A helical proline, set among phenylalanines and a leucine, is the most distinctive residue of this site on a bacterial polyhydroxyalkanoic acid system protein. The binder is a nanobody, numbered sequentially along its chain.

Target: MEKIIERKLEAGSSIKLQEKLDSRMNELKKKFGGEEMSYYWGQEKKKLMIKSRYFTGEIHLTPKSLQMWIDIPFLFRPFKGKVVTELTNEINSIVNNGENYENTQQAV

Starting binder: QVQLVESGGGLVQAGGSLRLSCAASGRTLSDAVVGWFRQAPGKEREFVAAIAWSDGSTYYADSVKGRFTISRDNAKNTVYLQMNSLKPEDTAVYYCAAFIFVSSGNLFIIYEYWGQGTQVTVSS

This is the structural model for those sequences.
């Protein structure tokens, strides 16, 4: 497996990230109906295991960091750049607190 | 939708050459990755070669590097696999496949399209 992103976290934010990750994974499964994606948490929700046709992944959570590690099946290695880009965008959106990012650009 | 039609398969003696073609229709391939896969009797389907339509980058399985060349013709929406120095172990059904990444908002989807396959048989 190869690490594709590492993000530092503020104290206490990892528990909220666990909930956001659960919500995002469930949303993706609902929206893609026909796409085979499965995920499960390891003990104490420290690792999120993800299996897809295009990659196998692990999200490692500590109180101070989030890391994502992936392995691209040989069949889909030509797509590695696109897969990494899409996963990085998803993780950055979740960690950057999309509400804050989306609202900061516009005065209300 | 994308439709893929393979051609160019057949019988060839070891050491010979064949050129496979995969003609795509229905939509442009501007953001596609198009490739060749093969399946020998009693074996799992394996990757052979692929080309990214946007920049022409190519990828090869180790077993075919130096012998096979993938290329494309943008005007004809066609991908070619030039197979040289063929060996009996290259005998398989060869499939063309196209993969299209679509991203929308927070989501991505990979659409897959497969041809029906063309038989390549290499005799000693």
């Amino acid at each position: 497996m190869e690490k594709i992103i590492e993000r530092k976290l503020e104290a206490g934010s990892s528990i909220k990230l666990q909930e956001k990750l659960d919500s995002r994974m469930n949303e993706l499964k609902k929206k893609f109906g026909g796409e085979e994606m499965s995920y499960y948490w390891g003990q104490e929700k420290k690792k999120l295991m993800i299996k897809s046709r295009y990659f196998t992944g692990e999200i490692h959570l500590t109180p101070k960091s989030l890391q994502m590690w992936i392995d691209i099946p040989f069949l889909f290695r030509p797509f590695k750049g696109k897969v990494v880009t899409e996963l990085t965008n998803e993780i950055n959106s979740i960690v950057n607190n999309g509400e804050n990012y989306e609202n900061t650009q516009q005065a209300v | 939708q994308v439709q893929l039609v393979e051609s160019g398969g057949g019988l060839v003696q070891a050491g010979g050459s064949l050129r496979l073609s995969c003609a795509a229709s229905g939509r442009t391939l501007s953001d596609a990755v198009v490739g060749w896969f093969r399946q020998a009797p009693g074996k799992e389907r394996e990757f052979v070669a692929a080309i990214a339509w946007s920049d022409g980058s190519t990828y090869y399985a180790d077993s075919v590097k130096g012998r096979f060349t993938i290329s494309r013709d943008n005007a004809k929406n066609t991908v070619y696999l030039q197979m040289n120095s063929l060996k009996p172990e290259d005998t398989a059904v060869y499939y063309c496949a196209a993969f299209i990444f679509v991203s929308s908002g927070n989501l991505f989807i990979i659409y897959e399209y497969w041809g029906q396959g063309t038989q390549v048989t290499v005799s000693s």

All structures and outcomes here are computed, and none is measured in a laboratory. The proline, target P78, shares a hydrophobic patch with F74, L75, F76 and F79, which the binder covers with framework and CDR residues. Its CDR3 also reaches target K31, R53, Y54 and E86. The starting binder is the first lead.

## Design 1

With S103->H and F108->D introduced, predicted affinity falls. In CDR3, S103 grazes target E86 and F108 rests against it, but the variant cannot be placed reliably. Aspartate beside E86 may be repelled, though the changes are not separated.

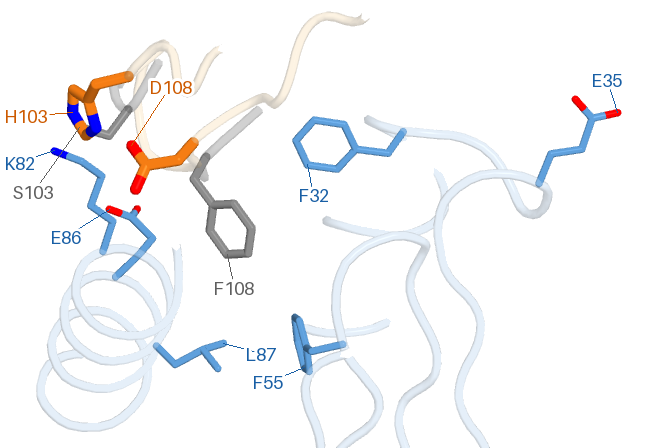
F108->D and S103->H near target F32, K82 and E86, with old side chains gray, new ones orange and target residues blue. These views use one predicted model apiece and draw its polar contacts as dashes; a bond that most other predictions lack is treated as absent in the text.

## Design 2

Due to A50->F, the modelled interaction is reinforced. This CDR2 position trades contact with target P78 for L75, and the ring probably fills hydrophobic space that alanine leaves open. Binder D31 and F108 gain contact with target K82, while F99 leaves target F76. This becomes the current lead.

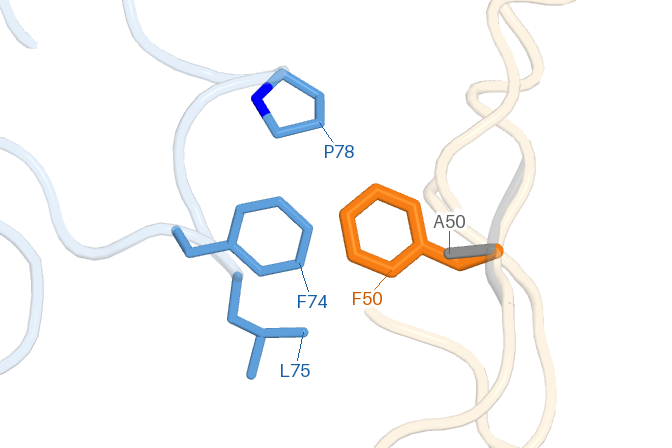
A50->F with target F74, L75 and P78, the old binder overlaid on the new pose.

## Design 3

From what the model says, combining F101->Q and F108->Y likely diminishes binding sharply. In the lead's CDR3, F101 lies against target F79 and K82, while F108 nestles among target K31, F32, Y54, K82, V83 and E86. Both changes add polarity to largely nonpolar contacts, and no dependable pose emerges.

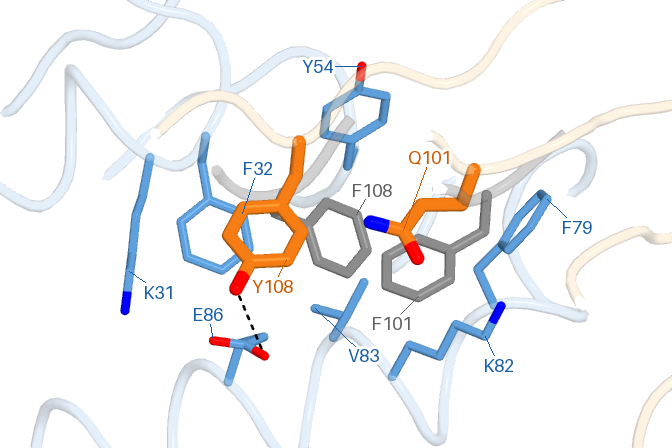
F108->Y and F101->Q near target F32, Y54, F79 and K82.

## Design 4

The predicted interface after Y59->F and I110->V is plausibly less stable. F59 in CDR2 keeps target P78 and adds F74. V110 in CDR3 retains isoleucine's backbone hydrogen bond to target Y54 and its contacts with Y54, F76 and F79. The contacts do not explain the decline.

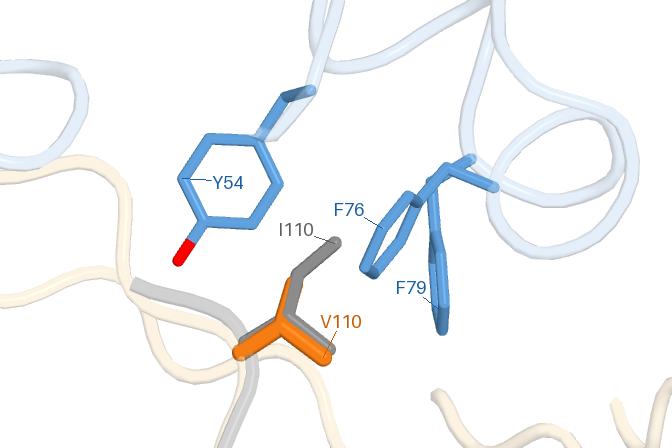
I110->V beside target Y54, F76 and F79.

## Design 5

With D31->I and A52->S introduced, computed affinity drops steeply, and the pose becomes uncertain. D31 in CDR1 forms a salt bridge with target K82 that isoleucine cannot make. A52 in CDR2 has no consistent contact, so the lost charge is the likelier, though unproven, cause.

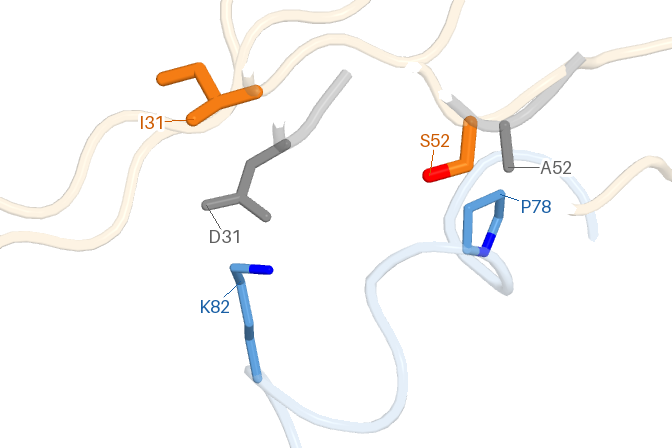
D31->I and A52->S near target P78 and K82.

## Design 6

Due to L107->F and I110->L, the predicted interaction is severely undermined, leaving no trustworthy pose. L107 in CDR3 only brushes target K30 and K31, whereas I110 sits against target Y54, F76 and F79. Leucine's different branching may suit that aromatic cluster poorly, but either change could be responsible.

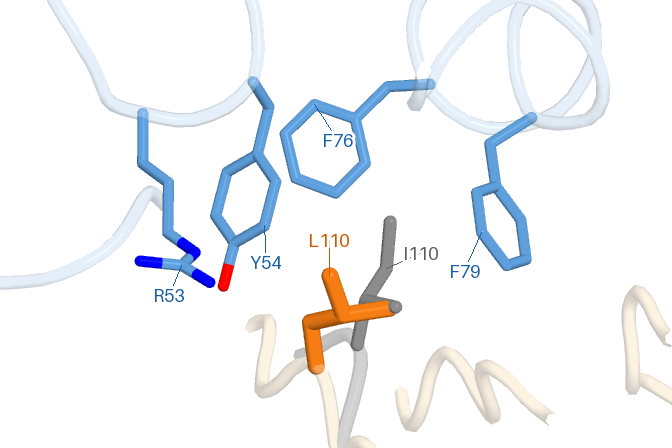
I110->L near target R53, Y54, F76 and F79.

## Design 7

According to the model, F108->Y alone likely diminishes binding. Tyrosine keeps the backbone hydrogen bond to target K31 and adds hydrogen bonds to E86 and E90, and binder S103 also bonds to E86. However, the ring loses target Y54, K82 and V83, a cost the polar gains apparently cannot repay. The milder decline suggests that F101->Q contributes to the result of design 3.

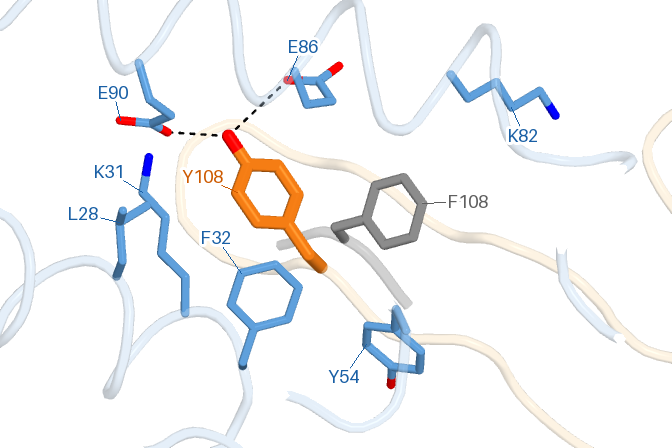
F108->Y among target K31, F32, Y54, E86 and E90.

## Design 8

The modelled interface after I109->V is plausibly as stable as before. Either side chain at this CDR3 position only skims target Y54, so the missing methyl group seems to matter little. The current lead keeps I109.

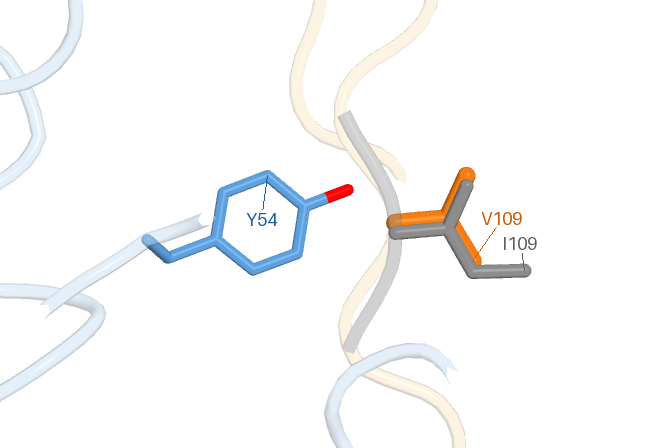
I109->V beside target Y54.

## Design 9

With F50->W and F101->K introduced, expected affinity falls. W50 extends from target L75 to F74 and P78, but binder Y59 loses P78 and binder F108 no longer leans on target K31. K101 still meets target F79 and K82, placing like charges together. Crowding or repulsion could each account for the decline.

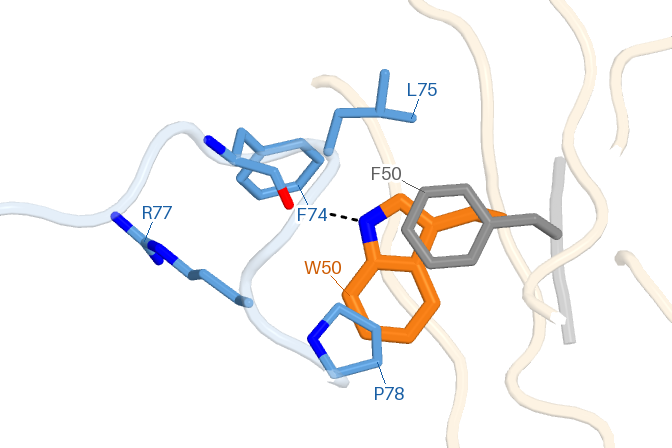
F50->W with target F74, L75, R77 and P78.

## Design 10

Due to F101->I, the computed interaction is greatly undermined, and the binder has no reliable placement. Hydrophobicity alone evidently does not replace the ring against target F79 and K82. Reach and shape may matter, since the long, unbranched lysine retains those contacts in design 9.

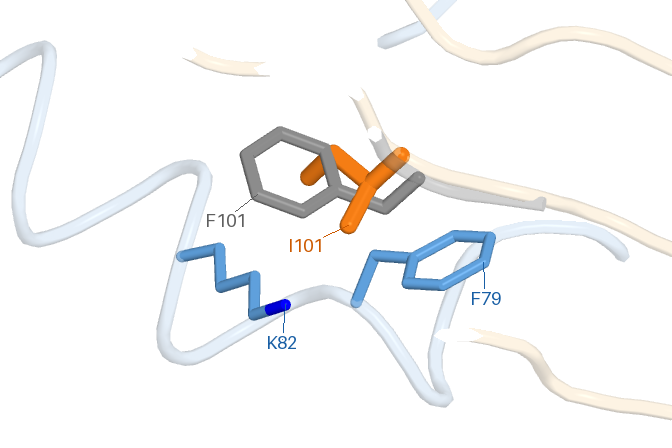
F101->I near target F79 and K82.

## Design 11

From the model's account, D31->T with I110->L likely diminishes binding substantially. Threonine cannot form the salt bridge to target K82, and leucine alters the shape facing target Y54, F76 and F79. No credible pose results, as in designs 5 and 6, but neither position is changed alone.

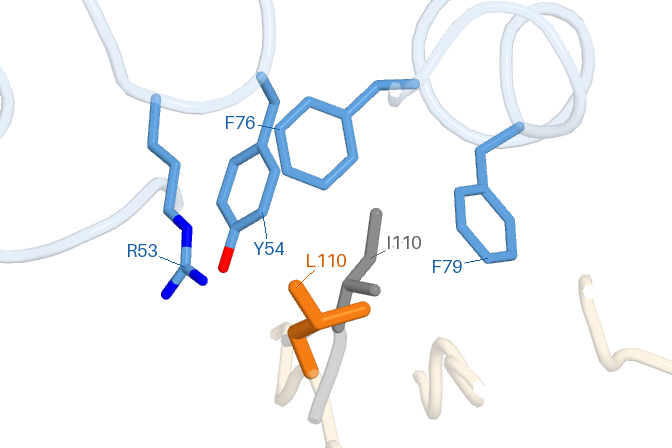
I110->L alongside target R53, Y54, F76 and F79.

## Design 12

The predicted interface after E112->Y is plausibly less stable. This CDR3 glutamate forms a salt bridge with target R53, whereas tyrosine finds no lasting partner. Binder D31 also loses its nonpolar contact with target K82. The charge pair appears worth keeping.

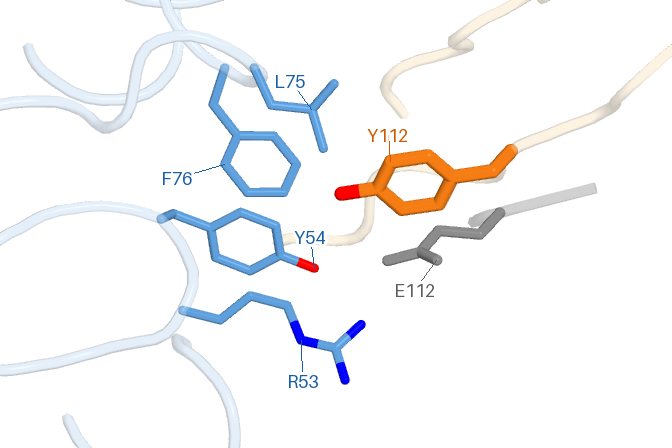
E112->Y near target R53, Y54 and F76.

## Design 13

With N106->G and L107->G introduced, predicted affinity rises. The original CDR3 residues lightly touch target K31, L107 also K30, and the glycines lightly touch K31, F32 and E86. Added flexibility may let the binder settle differently: A52 gains target P78 and F99 moves from target F79 to F76, though D31 and F108 lose some side-chain contact. Both changes enter the current lead.

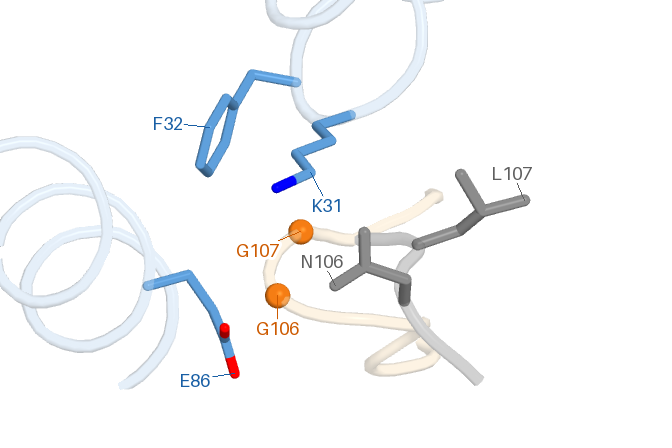
N106->G and L107->G near target K31, F32 and E86, the old binder overlaid on the new pose.

## Design 14

Due to V33->L and E112->Y, the modelled interaction is undermined. L33 in CDR1 keeps target P78 and F79, but binder F50 loses target F74 and P78, and A52 loses P78, suggesting crowding. Y112 now hydrogen-bonds to target R53 and lies against Y54 and F76, yet the salt bridge is again absent.

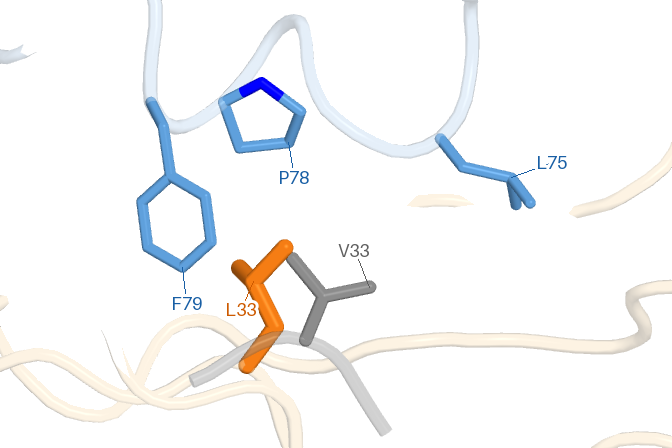
V33->L with target L75, P78 and F79.

## Design 15

From what the model says, F50->A with G107->F likely diminishes binding. A50 gives up the ring's contacts with target F74, L75 and P78. F107 reaches target F32, M37 and F55, but binder F108 loses its backbone hydrogen bond to target K31. The new contacts apparently do not offset these losses.

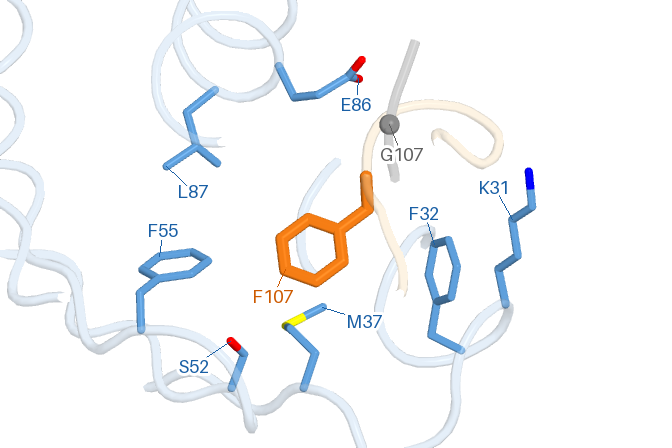
G107->F among target F32, M37 and F55.

## Design 16

The computed interface after Y59->N and S103->L is plausibly more stable. N59 merely grazes target F74, where tyrosine covers F74 and P78. L103 replaces serine's hydrogen bond to target E86 with nonpolar contact, perhaps along the glutamate's carbon chain. The contacts do not clearly explain the gain, and both changes join the current lead.

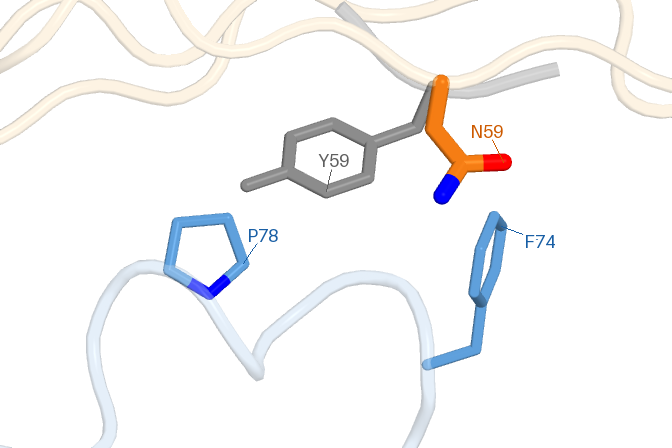
Y59->N near target F74 and P78.

## Design 17

With F108->W and I110->A introduced, expected affinity falls steeply, and no pose is convincing. In the lead, both positions make backbone hydrogen bonds, to target K31 and Y54 respectively. Tryptophan may overfill the space by target F32 and V83, while alanine may leave a gap beside F76 and F79.

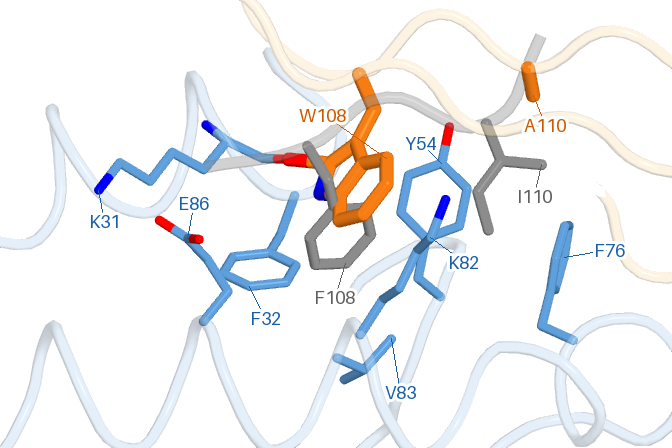
F108->W and I110->A near target F32, Y54, F76 and V83.

## Design 18

Due to V33->A and G107->L, the predicted interaction is strongly undermined, with no reliable pose. Alanine shortens the side chain covering target P78 and F79, and leucine restores bulk near target K31 and F32. Earlier leads accommodate L107, which points tentatively to V33->A, although their loop differs.

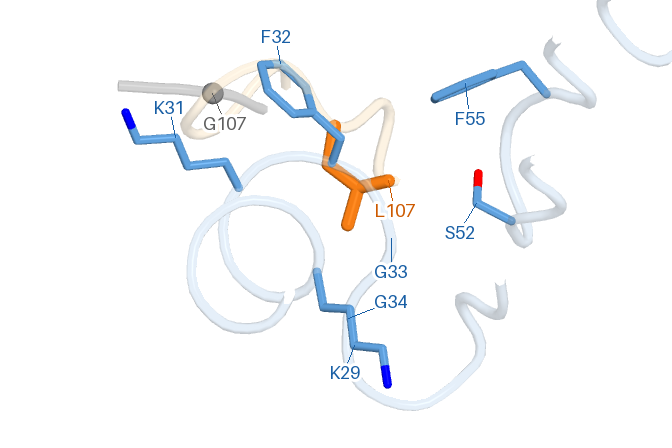
G107->L near target K31, F32 and F55, the variant overlaid on the earlier design's pose.

## What the target favors

Design 16 is the best overall, carrying A50->F, Y59->N, S103->L, N106->G and L107->G. Its interface is confidently modelled, and its predicted binding is far better than the starting binder's.

Final binder: QVQLVESGGGLVQAGGSLRLSCAASGRTLSDAVVGWFRQAPGKEREFVAFIAWSDGSTNYADSVKGRFTISRDNAKNTVYLQMNSLKPEDTAVYYCAAFIFVLSGGGFIIYEYWGQGTQVTVSS

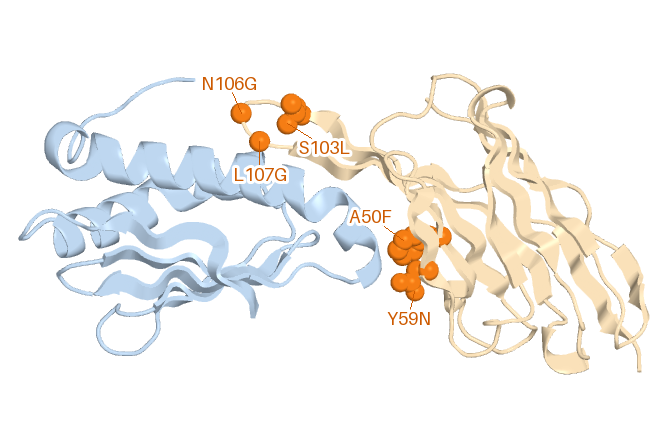
The final complex, with the target pale blue, the binder pale orange and side chains that differ from the start as orange spheres.

The predictions favor closely fitted hydrophobic cover for the target patch from F74 to F79, supplied by binder V33, F37, F47, F50, A52 and F99. Phenylalanine at 50 is the one gain traced to a single change. In CDR3, they favor phenylalanine at 101 against target F79 and K82, phenylalanine at 108 against target F32, Y54 and V83, and isoleucine at 110 against target Y54, F76 and F79. Binder residues 108 and 110 also supply backbone hydrogen bonds.

Acidic side chains at binder 31 and 112 suit target K82 and R53. Glycines at 106 and 107 are favored as a pair, as are N59 and L103. The predictions argue against removing either salt bridge, adding polarity at 108, substituting isoleucine at 101 and, on evidence from paired changes only, resizing or reshaping the side chains at 33 and 110.